# Mutational analysis of a minibinder against an IS110 family transposase

The target was an IS110 family transposase from Pseudomonadota, possibly a single domain of the protein. Its site was a mostly helical surface that mixed nonpolar side chains with glutamines and basic residues.

Target sequence: PNGMVCSIQPAMLEPASRRLIMTQAQIYIYGIDLGKNWFHLVAMDRMEQVLTKQKLTRSQLKQFISTTPPCRVAFGACPGSQYWGRLFQQAGFEPKIIPPQFVKPYLKSNKNDFNDATAIAEAGNRGTMRCVPLKSHEQLALQ

Starting binder, 63 residues: SEREEEYQRRKVALMDWFDEQEREIEREAERRGWSSAELSRRLQNLIDEFGRRLSALREEYRQ

The two are predicted to dock like this:
């Protein structure tokens, strides 16, 4: 246009913003450890590289759902997994609820707050992983 | 961009709305003594409505 915006040039390419956008394009699956107070979330690519790790409150996990491009998401089966699975599904994600016995082989022995979430993401990355079915609206209404 | 920032703000506001509606449903359930089935049905309807609104919001900002 007639007025060139002054010189906001290479510095306007905010490295963190670009990296987040490129990382989201690589994400194949999120693994989420549904804890009592904290939700540990691991993003993983198709080659099982961990791309990001986030420790979230319940409110932050809800905002993650509304603001994040839909993707595969995995949880270990637990009392809350049906609720979160449906909420993620309604936001366009593809939820996978994985029985705990199938997560255990992926758990690392070293102490790491993200070990469970990483194991969940690894288990969910398997195309043949047998998952707990997400209950339909009608099935949940009959409970 | 200003459009992208507006989109993000609206997604945040939508989840805030959902959270407030969820709390209201839970308060009403206590006040009225709803069965577990009644509470579940209302929560499921709210989740479905959240999904519809989020989908509509995304479509509004699609090029």
């Amino acid at each position: 246009p007639n007025g060139m915006v002054c010189s906001i040039q290479p510095a306007m390419l905010e490295p963190a913003s670009r990296r987040l956008i490129m990382t989201q394009a690589q994400i194949y699956i999120y693994g989420i450890d549904l804890g009592k107070n904290w939700f540990h979330l691991v993003a993983m690519d198709r080659m099982e590289q961990v791309l990001t790790k986030q420790k979230l409150t319940r409110s932050q996990l809800k905002q993650f759902i509304s603001t994040t491009p839909p993707c595969r998401v995995a949880f270990g089966a637990c009392p809350g997994s049906q609720y979160w699975g449906r909420l993620f599904q309604q936001a366009g994600f593809e939820p996978k609820i994985i029985p705990p016995q199938f997560v255990k082989p992926y758990l690392k022995s070293n102490k790491n707050d993200f070990n469970d979430a990483t194991a969940i993401a690894e288990a969910g990355n398997r195309g043949t992983m047998r998952c707990v079915p997400l209950k339909s609206h009608e099935q949940l209404a009959l409970q | 961009s200003e459009r992208e920032e507006e989109y993000q703000r609206r997604k945040v506001a939508l989840m805030d709305w959902f959270d407030e509606q969820e709390r209201e449903i839970e308060r009403e359930a206590e006040r009225r003594g709803w069965s577990s089935a009644e509470l579940s049905r209302r929560l499921q309807n709210l989740i479905d409505e959240f999904g519809r609104r989020l989908s509509a919001l995304r479509e509004e900002y699609r090029q």

All structures and outcomes here were computed rather than measured, so experiments might show different effects on binding.

The binder met the target with two helices. On helix 1, M15 lay against target K62, Q63, I65 and S66, while D19 and E22 formed salt bridges with target K62. On helix 2, I47 rested on target Y83, R86, L87 and Q90. Each trial was made from, and compared with, the best design so far, called the parent sequence. All mutations were in the binder.

Trial 1. W34Y+Q44F outperformed the starting design in silico. Loop position 34 made no lasting target contact with either side chain. On helix 2, Q44 had hydrogen-bonded to target R86 and touched R86, H137 and L140, whereas F44 lay against target Q82, Y83, R86 and L140. An aromatic ring plausibly covered this patch better than an amide, although the trial did not separate the two mutations. Both were carried forward.

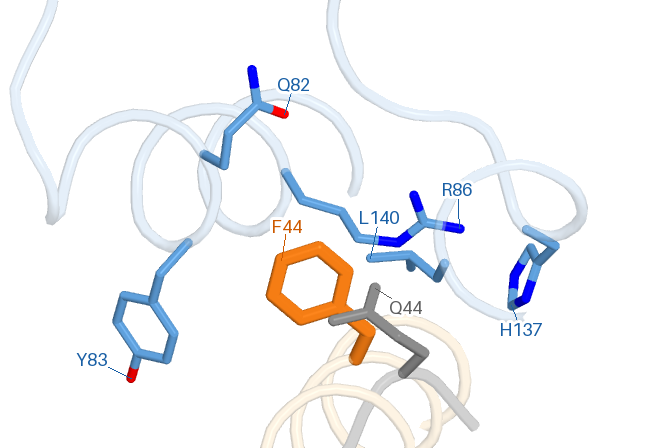
Q44F beside target Q82, Y83, R86, H137 and L140, with the old side chain in gray, the new one in orange and target residues in blue. Only one of the repeated predictions is pictured each time, with dashes for its possible hydrogen bonds; the text goes by what most predictions agree on, which may be fewer bonds.

Trial 2. F50Y ranked far lower than the parent sequence. F50, on helix 2, had rested against target L87, and the variant could not be placed reliably on the target. Tyrosine adds only a hydroxyl, which may have lacked room or a hydrogen-bonding partner beside the leucine.

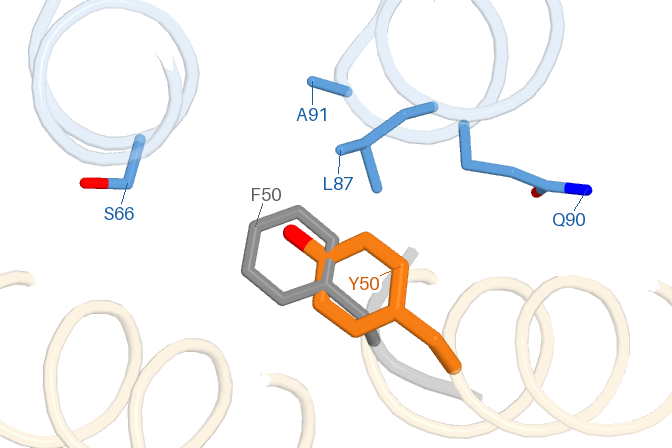
F50Y with target S66, L87, Q90 and A91.

Trial 3. S40E gave a predicted gain. In the parent sequence, S40 on helix 2 had no persistent contact with the target. The longer glutamate reached target K135 and L140, forming a salt bridge with K135 and a hydrogen bond to target Q143. Its reach and negative charge probably both helped. S40E joined the parent sequence.

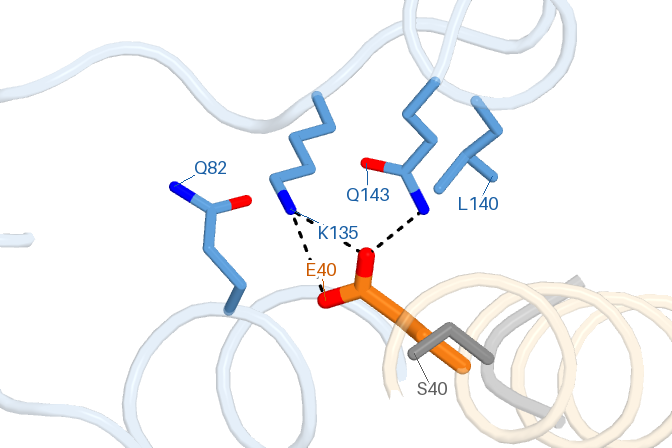
S40E near target Q82, K135, L140 and Q143.

Trial 4. L54F left the ranking essentially unchanged. L54, on helix 2, had touched target A91, and phenylalanine kept that contact while extending to target S66. The site apparently had room for a ring but gained little from it, and L54 was retained.

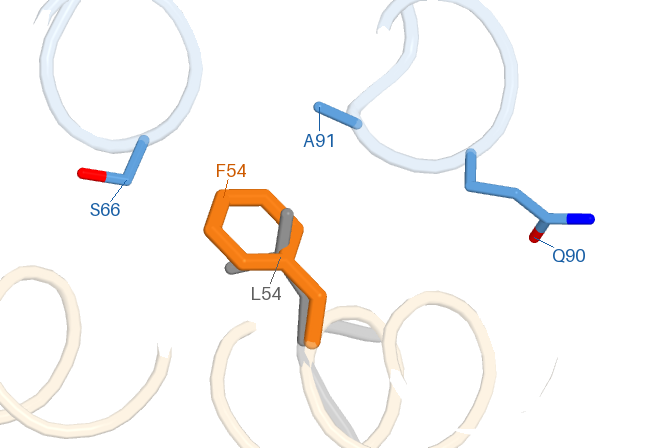
L54F with target S66, Q90 and A91.

Trial 5. M15R+A37L produced a large predicted loss. M15 had spanned target K62, Q63, I65 and S66, and A37 on helix 2 had touched target Q143. No dependable complex emerged for the variant. Replacing nonpolar methionine with a positive charge near target K62 could have been costly, but the added bulk at position 37 might also have contributed.

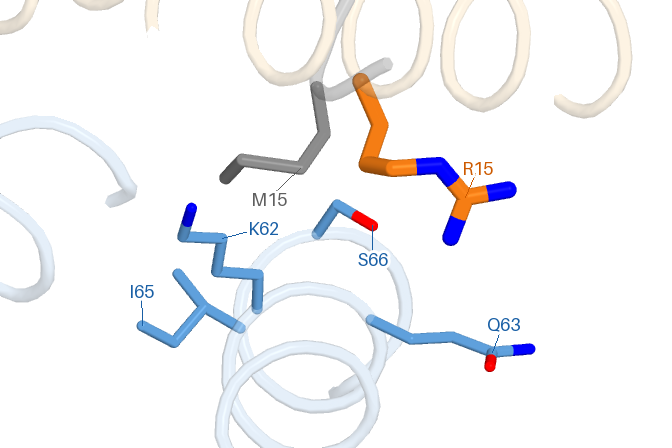
M15R among target K62, Q63, I65 and S66.

Trial 6. E22D ranked about level with the parent sequence. The shorter acid on helix 1 kept the salt bridge to target K62 and the hydrogen bond and packing with target Y83, but lost a salt bridge to target R58. Binder F18 gained contact with target K62 and Y83, binder D19 hydrogen-bonded to target S59, and binder K11 lost touch with target S66. These shifts may have offset one another, and E22 stayed.

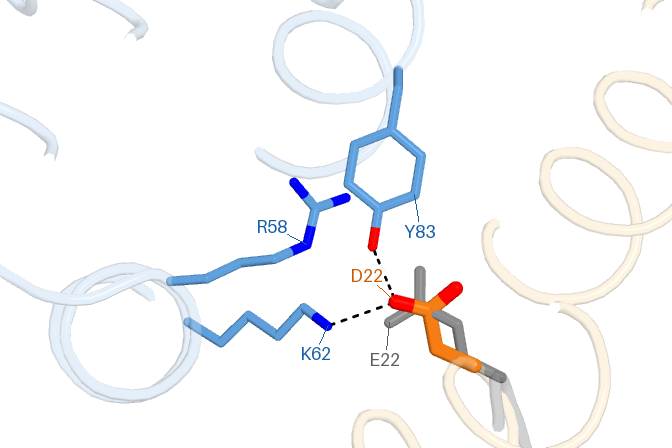
E22D with target R58, K62 and Y83.

Trial 7. L54R brought neither a predicted gain nor a loss. Where leucine had rested on target A91, arginine only grazed Q90 and A91. Binder F50 picked up contacts with those residues, while K11, M15 and D16 on helix 1 lost contacts with target S66 or Q63. Taken with L54F, this suggested a tolerant position. The mutation was not kept.

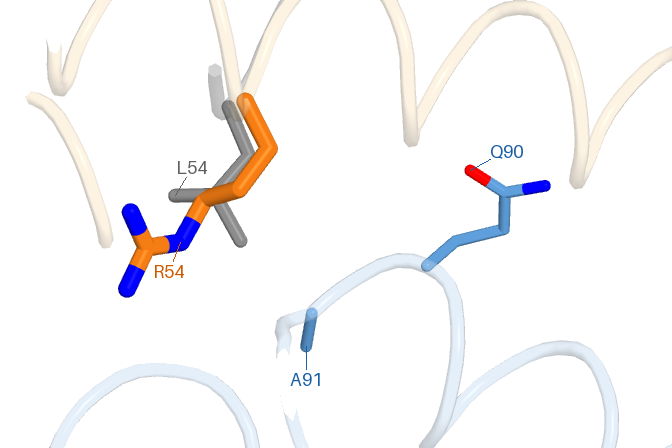
L54R beside target Q90 and A91.

Trial 8. F18N+F44V was much less likely to bind, by the model. F18 on helix 1 had lain against target L87, and F44 had covered the patch around target Y83 and R86. The variant had no credible bound arrangement. Removing a ring from each helix probably sacrificed nonpolar packing, though the share due to each mutation was unknown.

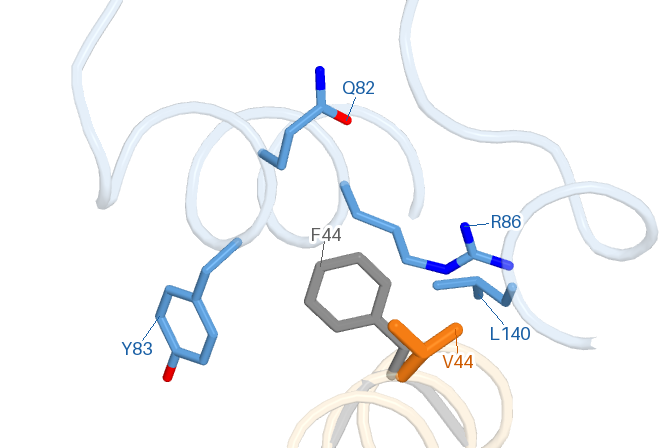
F44V overlaid on the parent sequence's pose, with target Q82, Y83, R86 and L140.

Trial 9. F18Y underperformed severely in silico. F18 had contacted target L87, and with tyrosine the binder's placement became uncertain. The result echoed F50Y, suggesting that the surroundings of this leucine accommodated a plain ring much better than one bearing a polar hydroxyl.

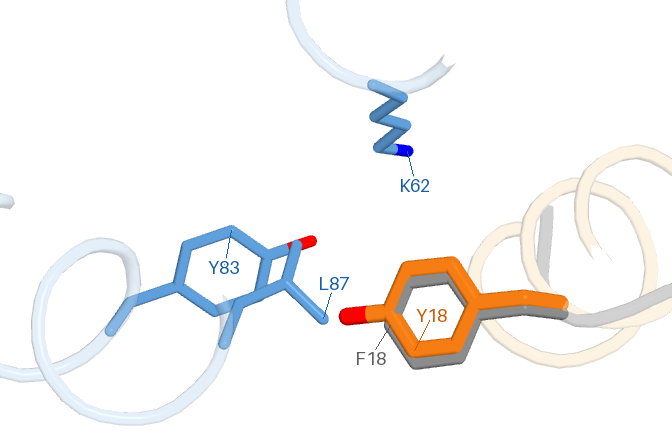
F18Y overlaid on the parent sequence's pose, with target K62, Y83 and L87.

Trial 10. R52A made no appreciable difference to the ranking. Both arginine and alanine at this helix 2 position only brushed target Q90, so the long, charged side chain seemed to add little to the interface. The parent sequence stayed as it was.

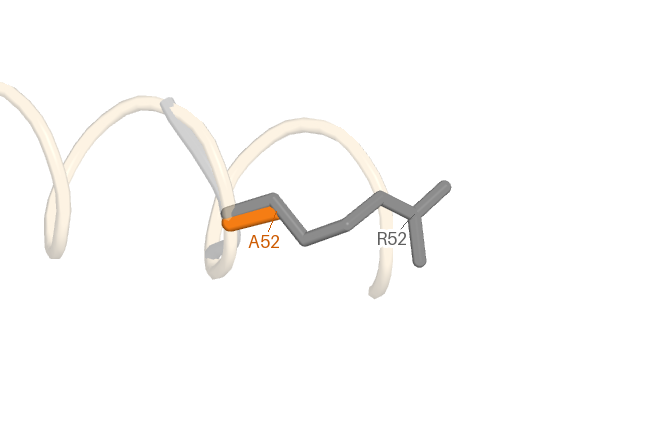
R52A, with no target residue near enough to be drawn.

Trial 11. D19H was predicted to bind far more weakly. D19 on helix 1 had formed a salt bridge with target K62, and the variant yielded no trustworthy complex. Histidine is bulkier and mostly uncharged at neutral pH, so loss of that charge pairing was a likely cause.

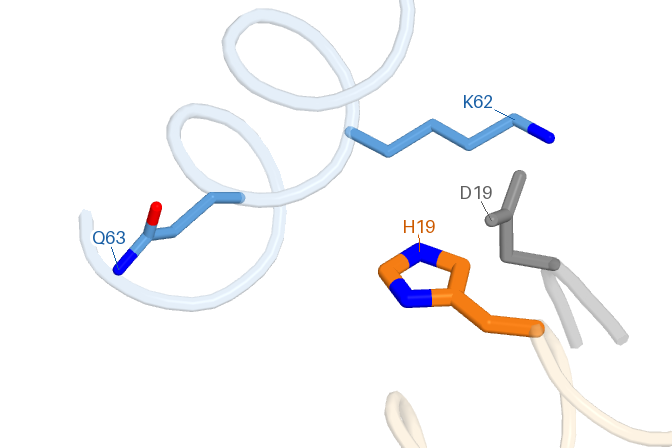
D19H near target K62 and Q63.

Trial 12. G51T ranked much lower. G51 on helix 2 had made only glancing contact with target Q90, yet the variant could not be positioned with confidence. Glycine may have allowed a close approach that threonine obstructed. A position with little contact does not necessarily have room to spare.

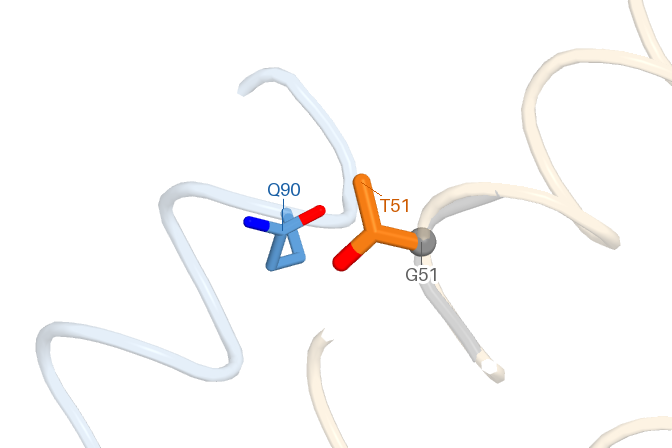
G51T overlaid on the parent sequence's pose, with target Q90.

Trial 13. F18W led to a large predicted loss. The contact between F18 and target L87 gave way to an uncertain interface. Tryptophan, like tyrosine, is larger than phenylalanine and carries a polar group, so size or polarity could explain both results. Aromatic character alone appeared insufficient.

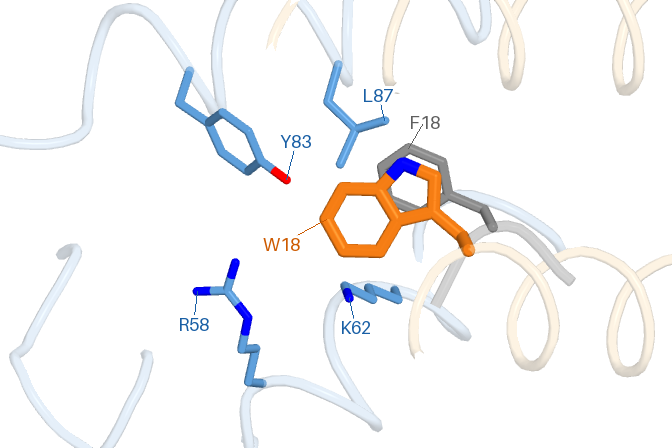
F18W with target R58, K62, Y83 and L87.

Trial 14. D19H+R58V was, by the model, far less likely to bind. D19 had paired with target K62, while binder R58 on helix 2 had touched target P70 and hydrogen-bonded to the backbone of target A91. No reliable binding geometry was found. Because D19H alone had caused a large predicted loss, this trial revealed little about R58V.

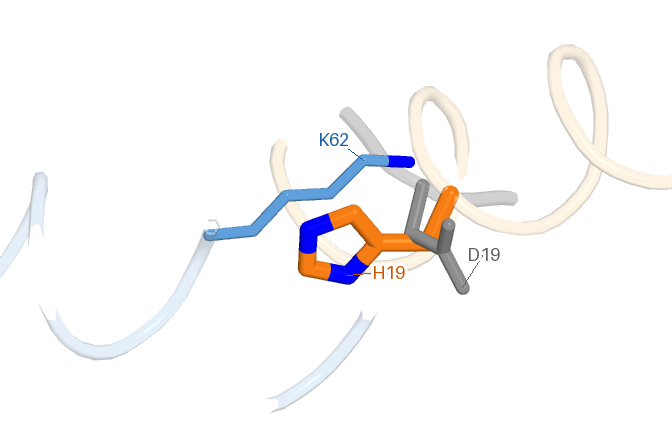
D19H beside target K62.

Trial 15. F44L underperformed the parent sequence in silico. Leucine kept the contacts with target R86 and L140 but lost those with Q82 and Y83, and the salt bridge from binder E40 to target K135 also disappeared. The broad ring therefore seemed to offer something that a smaller nonpolar side chain could not.

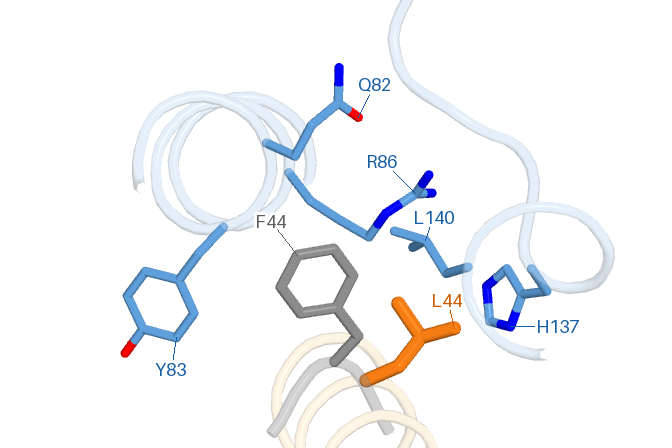
F44L among target Q82, Y83, R86, H137 and L140.

Trial 16. D16S+R58W ranked on a par with the parent sequence. On helix 1, the hydrogen bond from D16 to target Q63 became a faint contact, and K11 lost its packing against target S66. On helix 2, W58 did not maintain the arginine's contacts with target P70 and A91. These losses did not explain the unchanged ranking, though the contacts may simply have contributed little. Neither mutation was kept.

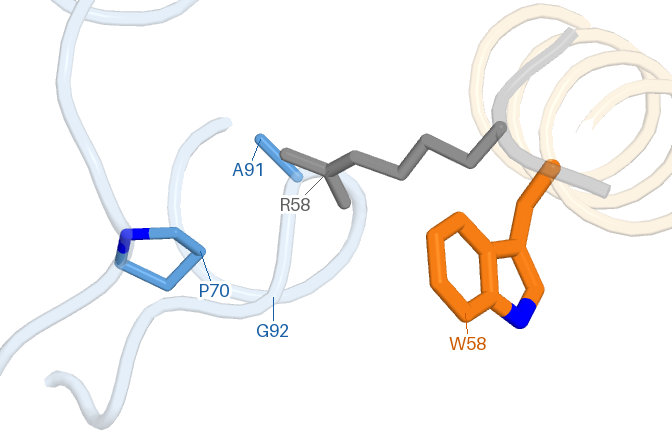
R58W with target P70, A91 and G92.

The best design overall carried W34Y+S40E+Q44F. It ranked far higher than the starting design, and its interface was predicted with confidence.

Final sequence: SEREEEYQRRKVALMDWFDEQEREIEREAERRGYSSAELERRLFNLIDEFGRRLSALREEYRQ

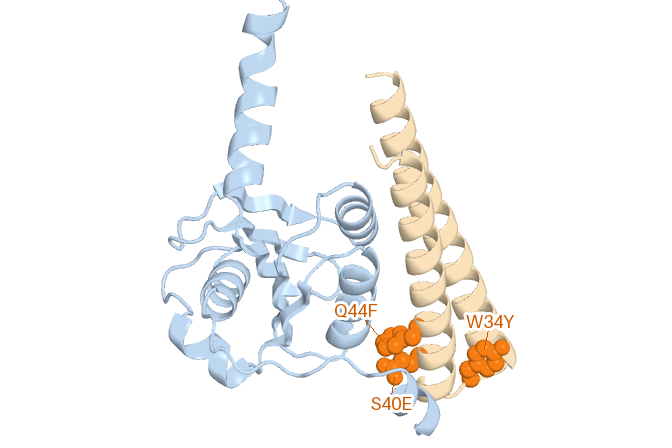
The final complex, with the target in pale blue, the binder in pale orange and the side chains that differ from the start as orange spheres.

Against this target, the predictions favored a nonpolar center flanked by acids. Phenylalanine was preferred at binder positions 18 and 50, against target L87, and at position 44, across target Q82, Y83, R86 and L140. Binder M15 and I47 supplied further packing, although M15 was never mutated alone and I47 was not tested. Acidic side chains matched the target's basic residues: D19 paired with target K62, either acid at position 22 did likewise, and E40 reached target K135.

The predictions disfavored tyrosine at binder positions 18 and 50, tryptophan at 18, histidine at 19, threonine in place of G51 and, less severely, leucine at 44. Positions 52 and 54, and positions 16 and 58 when changed together, tolerated the substitutions tried without a predicted gain.